The target was Cas2, a CRISPR-associated endoribonuclease from Spirochaetales. The site was a largely helical surface rich in lysine and arginine, with a small hydrophobic patch and acidic residues in the adjoining loops.

Target sequence: MSHWLLIYDISDTKRLRKVAKIANAYGNRVQRSVFEISCSRETIEMIRKRIGLIIEDPDSVAYIPLCQFDYSGIMRFGKSLFDSDYDIDEKHLFL

The starting binder was an antibody Fv: VH: QVQLQQSGPELVRPGVSVKISCKGSGYTRTRSNLHWVKQSHAESLEWIGVISPRTGISNYNQKFKDKATMTVDISSSTAYLELARLTSEDSAIYYCARLSRRHGAFQYWGQGTLVTVSS VL: DIVMTQTPKFLLVSAGDKVTITCKASQSEDDDRTWYQQKPGQSPKLLIYYKKKRLTGVPDRFTGSGYGTDFTFTISTVQAEDLAVYFCQQDDDDGYTFGGGTKVEIK

Predicted starting complex, target first:
């Protein structure tokens, strides 16, 4: 079992929705474009491959590994985004 | 700006393989994902798959997983589609295509490569 | 598997007529439809993305609309240069599905 912080900045609405859908299927959203993922190494490589076939040059994605000590030490404050049907694409489009 | 140039027509016998090419130019030629699309007749388009030129990672439409092999040569900015054990059902025009970075639709298409499988 | 049903398959019209093409998907709740034009001997050309947005340079006689699984592409006043096959397309989870095409011919 490994722990990851998936962060991304996707410039196109359609690509953003596709990436968010993958991330949400395997992890918990903690910010608009940040997910916590706990999974096997095989699963994180599959996620990386799927997202890699969606993103294009202006986009960025990072997979930050968290050891168990740092993962257990995460301090959380404020509203949790993983409990909502938050659609970050639609909110960005109206700003 | 973005141009996709494909190899010329192929006339082949059943049972052999064919390898067709797609060469990109411009900024996206070495970084953008490349898609392949089959057109069996004027009113039939089928997505074959996508390949990343950076990593060589690919994903195939399940229908084509045992028929098609996509590869890239990053040094020449050229992608390849190999079709194995050809039959008359493989006779088609094959396109390479790229999505627009701005809206994710297939804006850039190669000119197409006609593959004809004769008896 | 997603099935895309595009109707009609063929239209013979006069210049100035309105052309309406319908694209129905087997799965609901996708607001994205893409429309392509393929003139004889040419590669497909993108016309409309995100259901109704025209690519720069596409005449405003071409429009898209729809809801749920049913989407419509319209040429308000068809011109002789619009002779082509028209395709709808939907994004799948890990791929793409095209409609069966509509051939438009001008009398």
């Amino acid at each position: 079992m490994s722990h990851w912080l998936l962060i991304y900045d996707i410039s196109d609405t359609k690509r953003l929705r596709k990436v968010a859908k993958i991330a949400n299927a395997y992890g918990n959203r903690v910010q608009r474009s940040v997910f916590e993922i706990s999974c096997s190494r095989e699963t994180i490589e599959m996620i990386r491959k799927r997202i890699g076939l969606i993103i294009e040059d202006p986009d960025s994605v990072a997979y930050i590994p968290l050891c168990q000590f740092d993962y257990s030490g995460i301090m959380r404050f404020g509203k949790s985004l993983f409990d909502s049907d938050y659609d970050i694409d639609e909110k960005h489009l109206f700003l | 700006q973005v141009q996709l140039q494909q190899s010329g027509p192929e006339l082949v016998r059943p049972g052999v393989s064919v390898k067709i090419s797609c060469k990109g130019s411009g900024y996206t030629r070495t970084r953008s994902n490349l898609h392949w699309v089959k057109q069996s007749h004027a009113e039939s388009l089928e997505w074959i798959g996508v390949i990343s030129p950076r990593t060589g990672i690919s994903n195939y439409n399940q229908k084509f997983k045992d028929k098609a092999t996509m590869t890239v040569d990053i040094s020449s900015s050229t992608a390849y589609l190999e079709l194995a054990r050809l039959t008359s059902e493989d006779s088609a025009i094959y396109y390479c295509a790229r999505l627009s970075r701005r809206h994710g639709a297939f804006q850039y298409w190669g000119q197409g490569t006609l593959v004809t499988v004769s008896s | 598997d997603i099935v895309m049903t595009q109707t009609p398959k063929f239209l013979l019209v006069s210049a100035g007529d309105k052309v309406t093409i319908t694209c129905k998907a087997s799965q609901s709740e996708d607001d994205d439809r893409t429309w392509y034009q393929q003139k004889p001997g040419q590669s497909p050309k993108l016309l409309i993305y995100y259901k109704k947005k025209r690519l720069t340079g596409v005449p405003d006689r071409f429009t898209g609309s729809g809801y749920g699984t049913d989407f419509t592409f319209t040429i308000s006043t068809v011109q002789a240069e619009d002779l082509a096959v028209y395709f709808c397309q939907q994004d799948d989870d890990d791929g793409y599905t095209f409609g069966g095409g509509t051939k438009v011919e001008i009398k």

Numbering runs sequentially along each chain and follows no antibody scheme. Every structure and effect on binding here came from computation, not experiment.

In the starting model, light-chain D91, D93 and D94 formed salt bridges to target K14, K18, K21 and R50. Heavy-chain N33, V50 and I57 gathered around target L53, with N33 also hydrogen-bonding to the backbone of target G52, L53 and I55.

The first trial combined heavy-chain R54Y/N59Q with light-chain Y50W, and scoring suggested far poorer binding. Heavy-chain R54 had paired with target D57 and heavy-chain N59 had grazed target L53, while light-chain Y50 had hydrogen-bonded to target D12 and rested against target K14. Losing the charge or the hydroxyl could have mattered, but the variant could not be placed reliably.

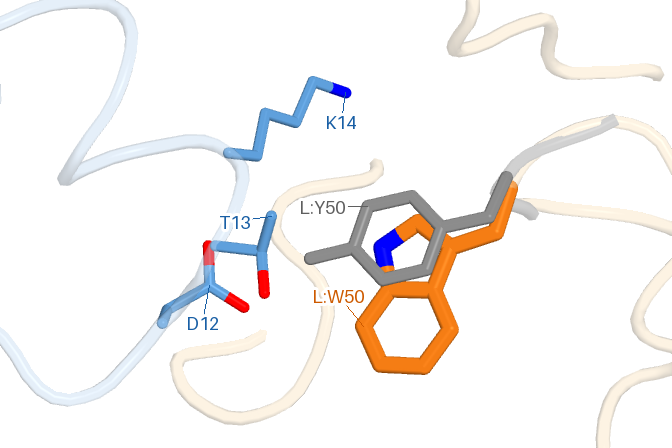
Light-chain Y50W is shown near target D12, T13 and K14, with the old side chain gray, the new one orange and target residues blue. Here and below, any dashes link polar atoms that lie close in one sampled model; the discussion ignores those that don't recur across predictions.

Predicted affinity after heavy-chain V50S was sharply reduced. The valine had lain against target L53, and with serine no dependable complex emerged. Since this edit stood alone, I infer that the leucine needed a nonpolar neighbor here.

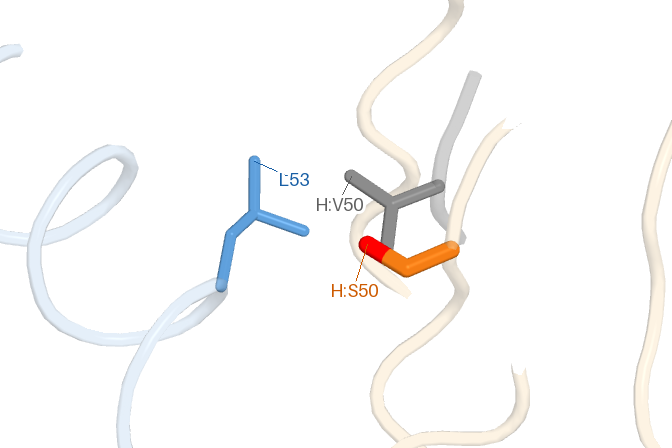
Heavy-chain V50S is shown beside target L53.

Under heavy-chain Y27H, the modelled interface became neither clearly stronger nor weaker. The tyrosine's glancing contact with target D57 disappeared, while heavy-chain R29 gained a salt bridge to that aspartate, to no evident benefit. The edit was not kept.

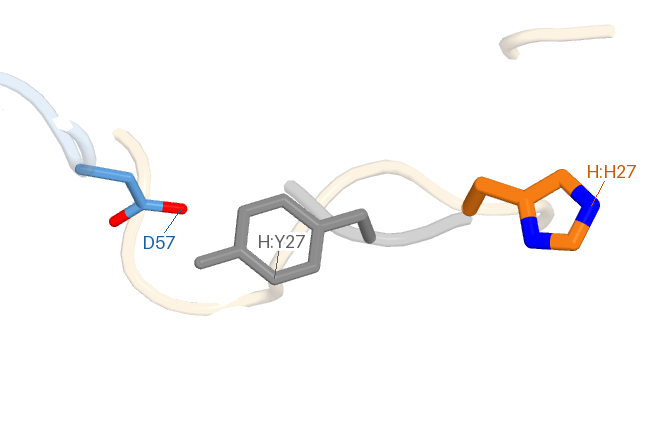
Heavy-chain Y27H is shown with target D57.

Incorporating heavy-chain R102Y hardly altered predicted affinity, and the parent sequence stayed. In CDR-H3, arginine had only brushed target D12, and tyrosine only brushed target D12 and R15, so neither seemed to contribute much.

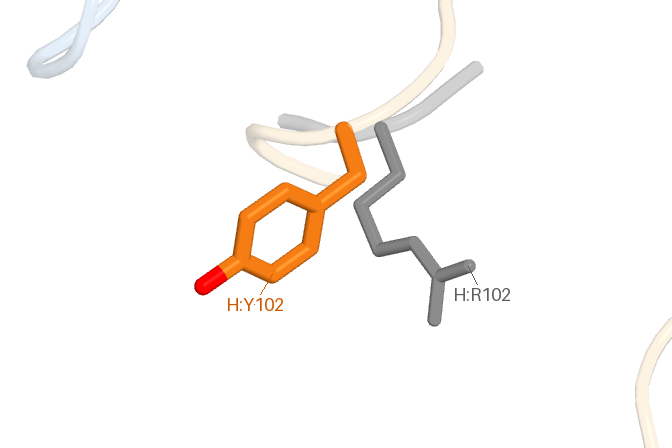
Heavy-chain R102Y is shown with no target residue near enough to draw.

The computed outcome for heavy-chain H103W/G104E with light-chain D94Y was a large loss against the parent sequence. Both heavy-chain positions had skirted target D12, and light-chain D94 had paired with target R50. Added bulk, an acid near an acid or the missing salt bridge might have been responsible, but there was no trustworthy pose to inspect.

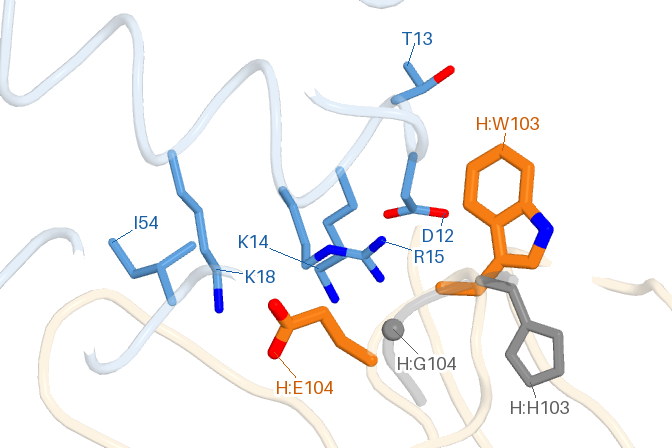
Heavy-chain H103W/G104E is shown with target residues including D12, K14 and R15.

Scoring heavy-chain I57Y suggested better binding, and this variant became the parent sequence. The CDR-H2 isoleucine had touched target K49 and L53, whereas tyrosine settled against K49 alone. A broad ring can cover a lysine's aliphatic stem well, although the contacts did not clearly explain the gain.

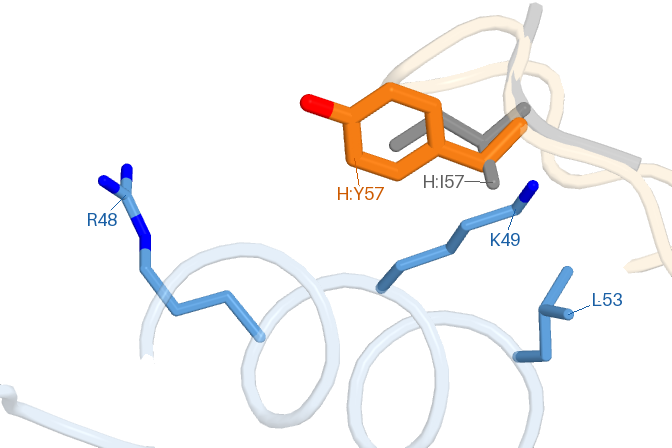
Heavy-chain I57Y is shown with target R48, K49 and L53.

Predicted affinity after heavy-chain R31N/S52N/A105S was about unchanged, and the edits were dropped. Heavy-chain S105 added a hydrogen bond to target K14, but position 31 traded packing against target D57 for faint contacts, and position 52 still only skimmed target G52 and L53. Small effects may have cancelled.

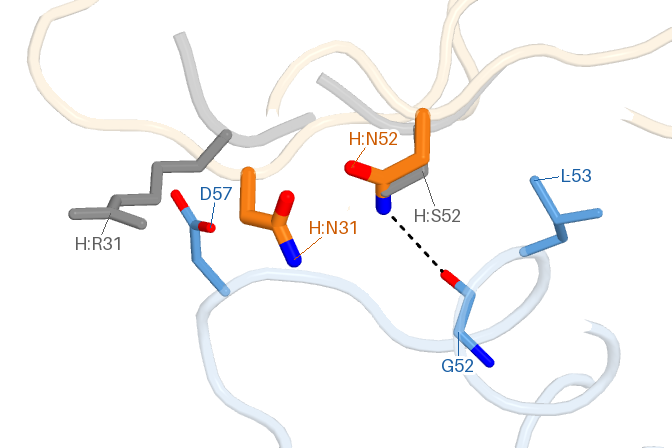
Heavy-chain R31N/S52N is shown with target G52, L53 and D57.

Under heavy-chain R31D/Y57S with light-chain Y96I, the modelled interface became much weaker. Heavy-chain D31 put a negative charge beside target D57, and heavy-chain S57 gave up the ring on target K49, though it hydrogen-bonded to that backbone. Light-chain I96 lost the hydrogen bond to target K18, and light-chain salt bridges from E29 to target K21 and from D94 to target R50 also went. Several of these changes probably shared the blame.

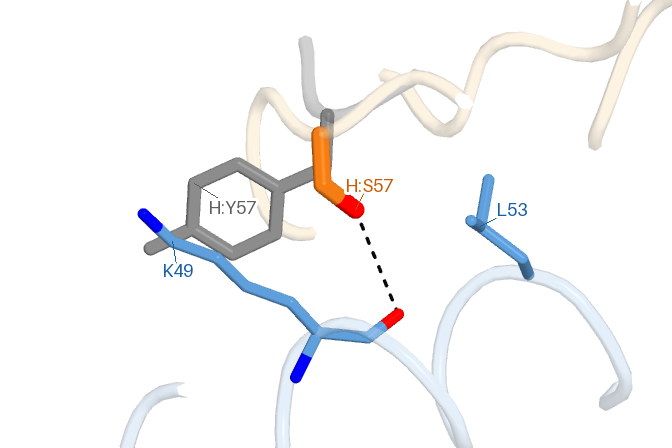
Heavy-chain Y57S is shown with target K49 and L53.

Incorporating heavy-chain R29K/T55D/A105S boosted predicted affinity, and all three edits entered the parent sequence. None of the old residues had held a steady contact. Now heavy-chain D55 formed a salt bridge with target R48, heavy-chain S105 grazed target K14, and heavy-chain K29 remained free. Heavy-chain Y57 also reached target L53, while light-chain D94 lost target R50. The new charge pair was a plausible cause, but was never isolated.

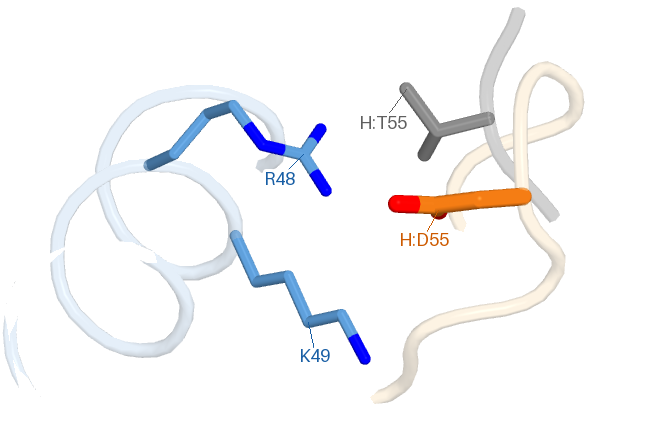
Heavy-chain T55D is shown with target R48 and K49.

The computed outcome for heavy-chain R31N/H103N with light-chain K52T was a wash, so the parent sequence stood. Heavy-chain positions 31 and 103 stayed in loose contact near target D57 and D12, respectively, and light-chain position 52 never engaged. Light-chain D32 gained a salt bridge to target R17 without tipping the balance.

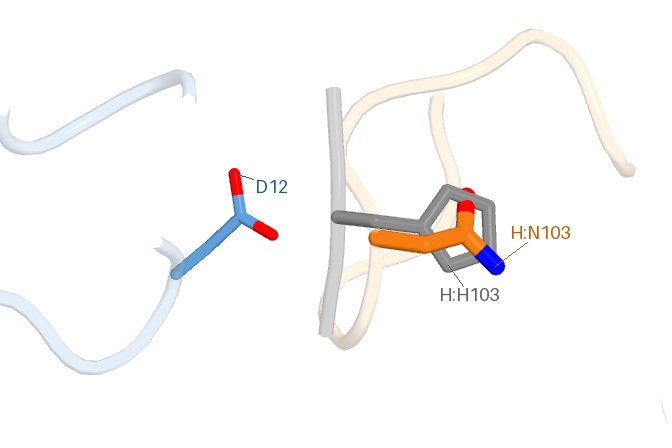
Heavy-chain H103N is shown near target D12, with the old binder laid onto the new pose.

Scoring heavy-chain Y27D/L99E with light-chain D93L suggested poorer binding. Heavy-chain position 27 stayed off the target, but heavy-chain E99 turned a slight contact with target E56 into a meeting of like charges. Light-chain L93 exchanged a salt bridge to target K21 for packing against target K18, K21 and I22, which apparently did not repay the electrostatic costs.

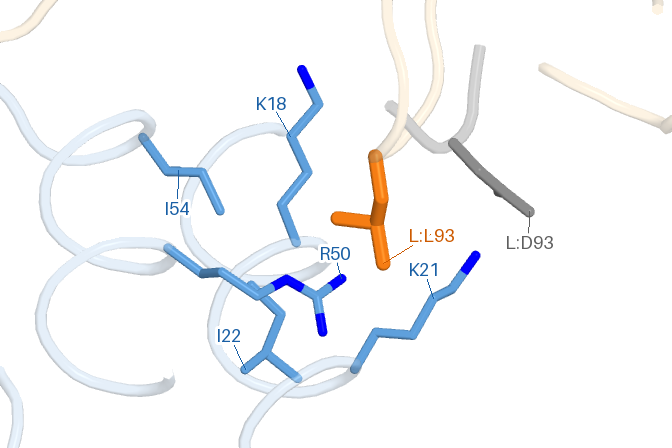
Light-chain D93L is shown with target residues including K18, K21 and I22.

Predicted affinity after heavy-chain R31N alone was essentially unchanged. A marginal contact with target D57 became a hydrogen bond, perhaps worth little more than one to water, and the edit was not retained.

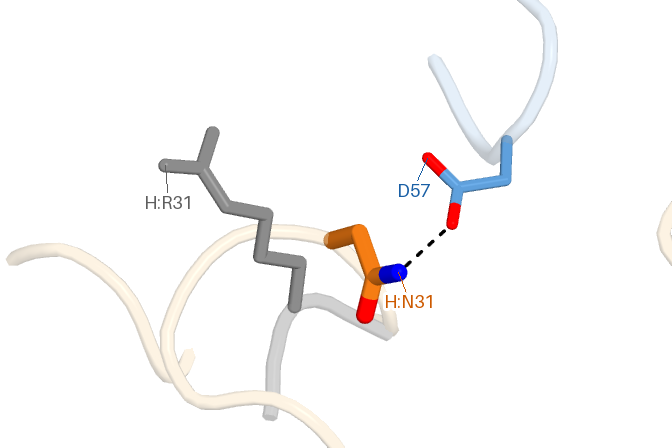
Heavy-chain R31N is shown beside target D57.

Under heavy-chain D55R/Y57F with light-chain D92W, the modelled interface became far weaker. Heavy-chain R55 lost the salt bridge to target R48 and leaned on target G52 and I55. Heavy-chain F57 still covered target K49 and L53, and light-chain W92 just reached target K18 from a previously idle position. I suspect the charge reversal most, though the lost hydroxyl or light-chain acid could have contributed.

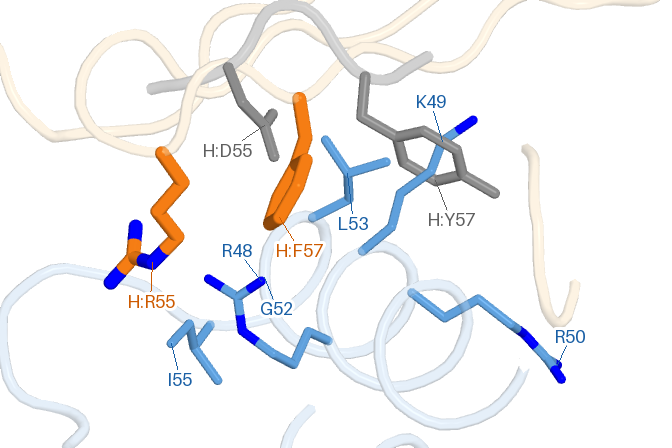
Heavy-chain D55R/Y57F is shown with target residues including R48, K49, G52 and L53.

Incorporating heavy-chain R31N/S52N/H103N raised predicted affinity and gave a new parent sequence. Where serine had grazed target L53, heavy-chain N52 hydrogen-bonded to the backbone of target G52. The other two asparagines remained peripheral, and light-chain D32 again paired with target R17. The similar, neutral trial without S52N pointed toward the backbone bond, yet S52N had also appeared in a neutral combination, so any benefit seemed to depend on context.

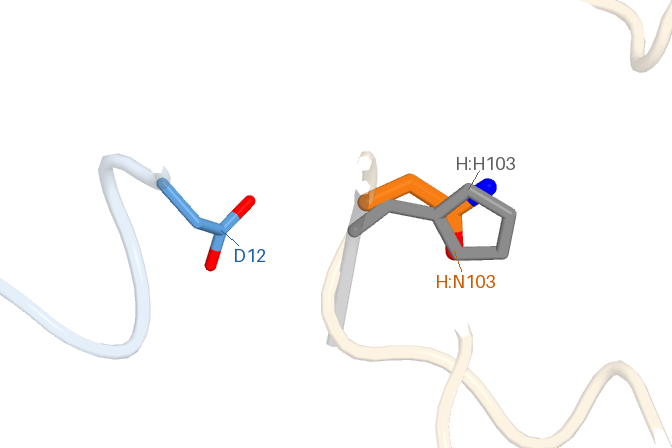
Heavy-chain H103N is shown beside target D12.

The computed outcome for heavy-chain R101Y/G104P/S105L was a loss against the parent sequence. Heavy-chain R101 and G104 had made backbone hydrogen bonds to target R15 and K14, respectively, and none of the three replacements held a steady contact. Light-chain salt bridges to target K14 and R17 also vanished, despite new CDR-H1 contacts along target I55 to D57. Proline restricts the backbone and lacks an amide hydrogen, so it may have reshaped CDR-H3.

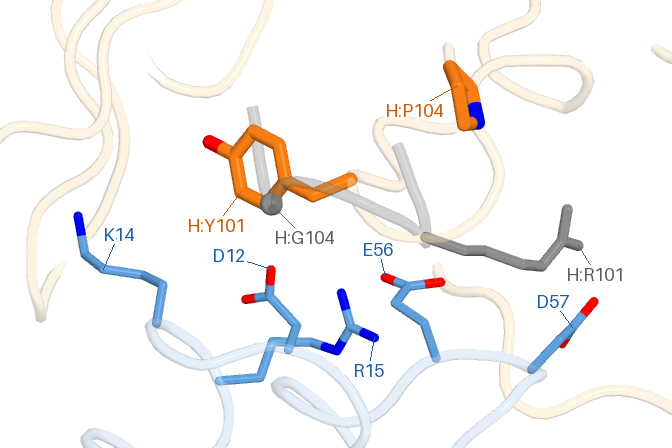
Heavy-chain R101Y/G104P is shown with target D12, K14, R15, E56 and D57.

Scoring heavy-chain N33D/Y57H/G104D suggested far poorer binding, and no credible pose was found. Aspartate cannot donate hydrogen bonds as heavy-chain N33 could to the target backbone, histidine offered less surface for target K49 and L53, and a side chain at heavy-chain 104 might have crowded target K14. These possibilities could not be separated.

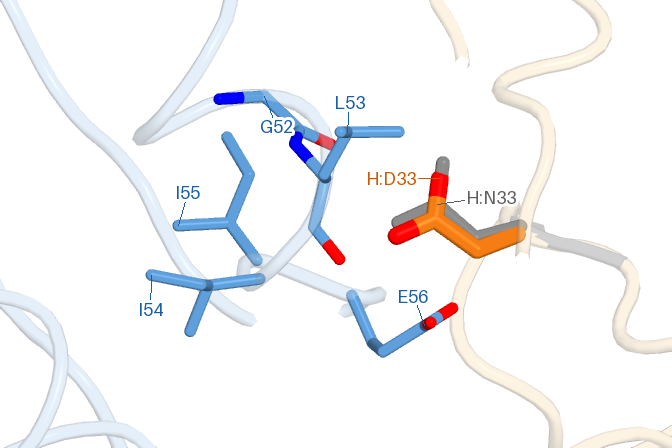
Heavy-chain N33D is shown near target G52 through E56, with the variant laid onto the earlier design's pose.

The best design carried heavy-chain R29K/R31N/S52N/T55D/I57Y/H103N/A105S and the original light chain. It was predicted to bind far better than the start, with moderate confidence in its interface.

Its sequence: VH: QVQLQQSGPELVRPGVSVKISCKGSGYTKTNSNLHWVKQSHAESLEWIGVINPRDGYSNYNQKFKDKATMTVDISSSTAYLELARLTSEDSAIYYCARLSRRNGSFQYWGQGTLVTVSS VL: DIVMTQTPKFLLVSAGDKVTITCKASQSEDDDRTWYQQKPGQSPKLLIYYKKKRLTGVPDRFTGSGYGTDFTFTISTVQAEDLAVYFCQQDDDDGYTFGGGTKVEIK

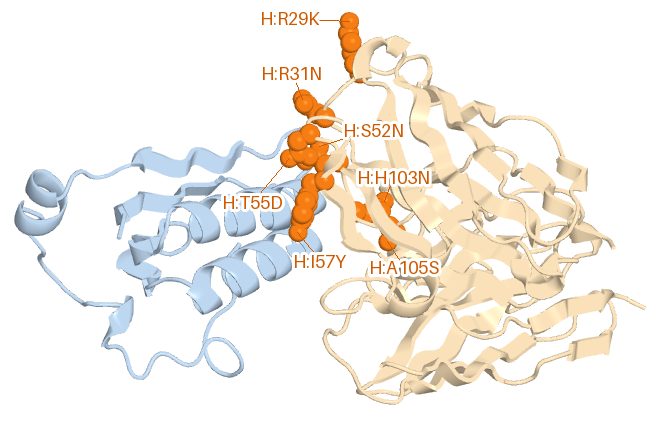
The whole final complex is shown with the target pale blue, the binder pale orange and side chains differing from the start as orange spheres.

The predictions favored a binder that met the basic helix with acids, setting light-chain D30, D32, D91 and D93 against target K14, R17, K18 and K21, while light-chain Y50 and Y96 hydrogen-bonded to target D12 and K18. Around target K49 and L53, they favored nonpolar heavy-chain V50 and aromatic heavy-chain Y57, with the amides of heavy-chain N33 and N52 holding the nearby target backbone. An acid at heavy-chain 55 appeared useful near target R48, although that salt bridge was not among the final model's main contacts. Heavy-chain R101 and G104 supplied backbone hydrogen bonds that looked worth preserving. The predictions disfavored serine at heavy-chain 50 and, on the weaker evidence of combined edits, acids beside target E56 or D57, removal of light-chain acids, and anything larger than glycine at heavy-chain 104.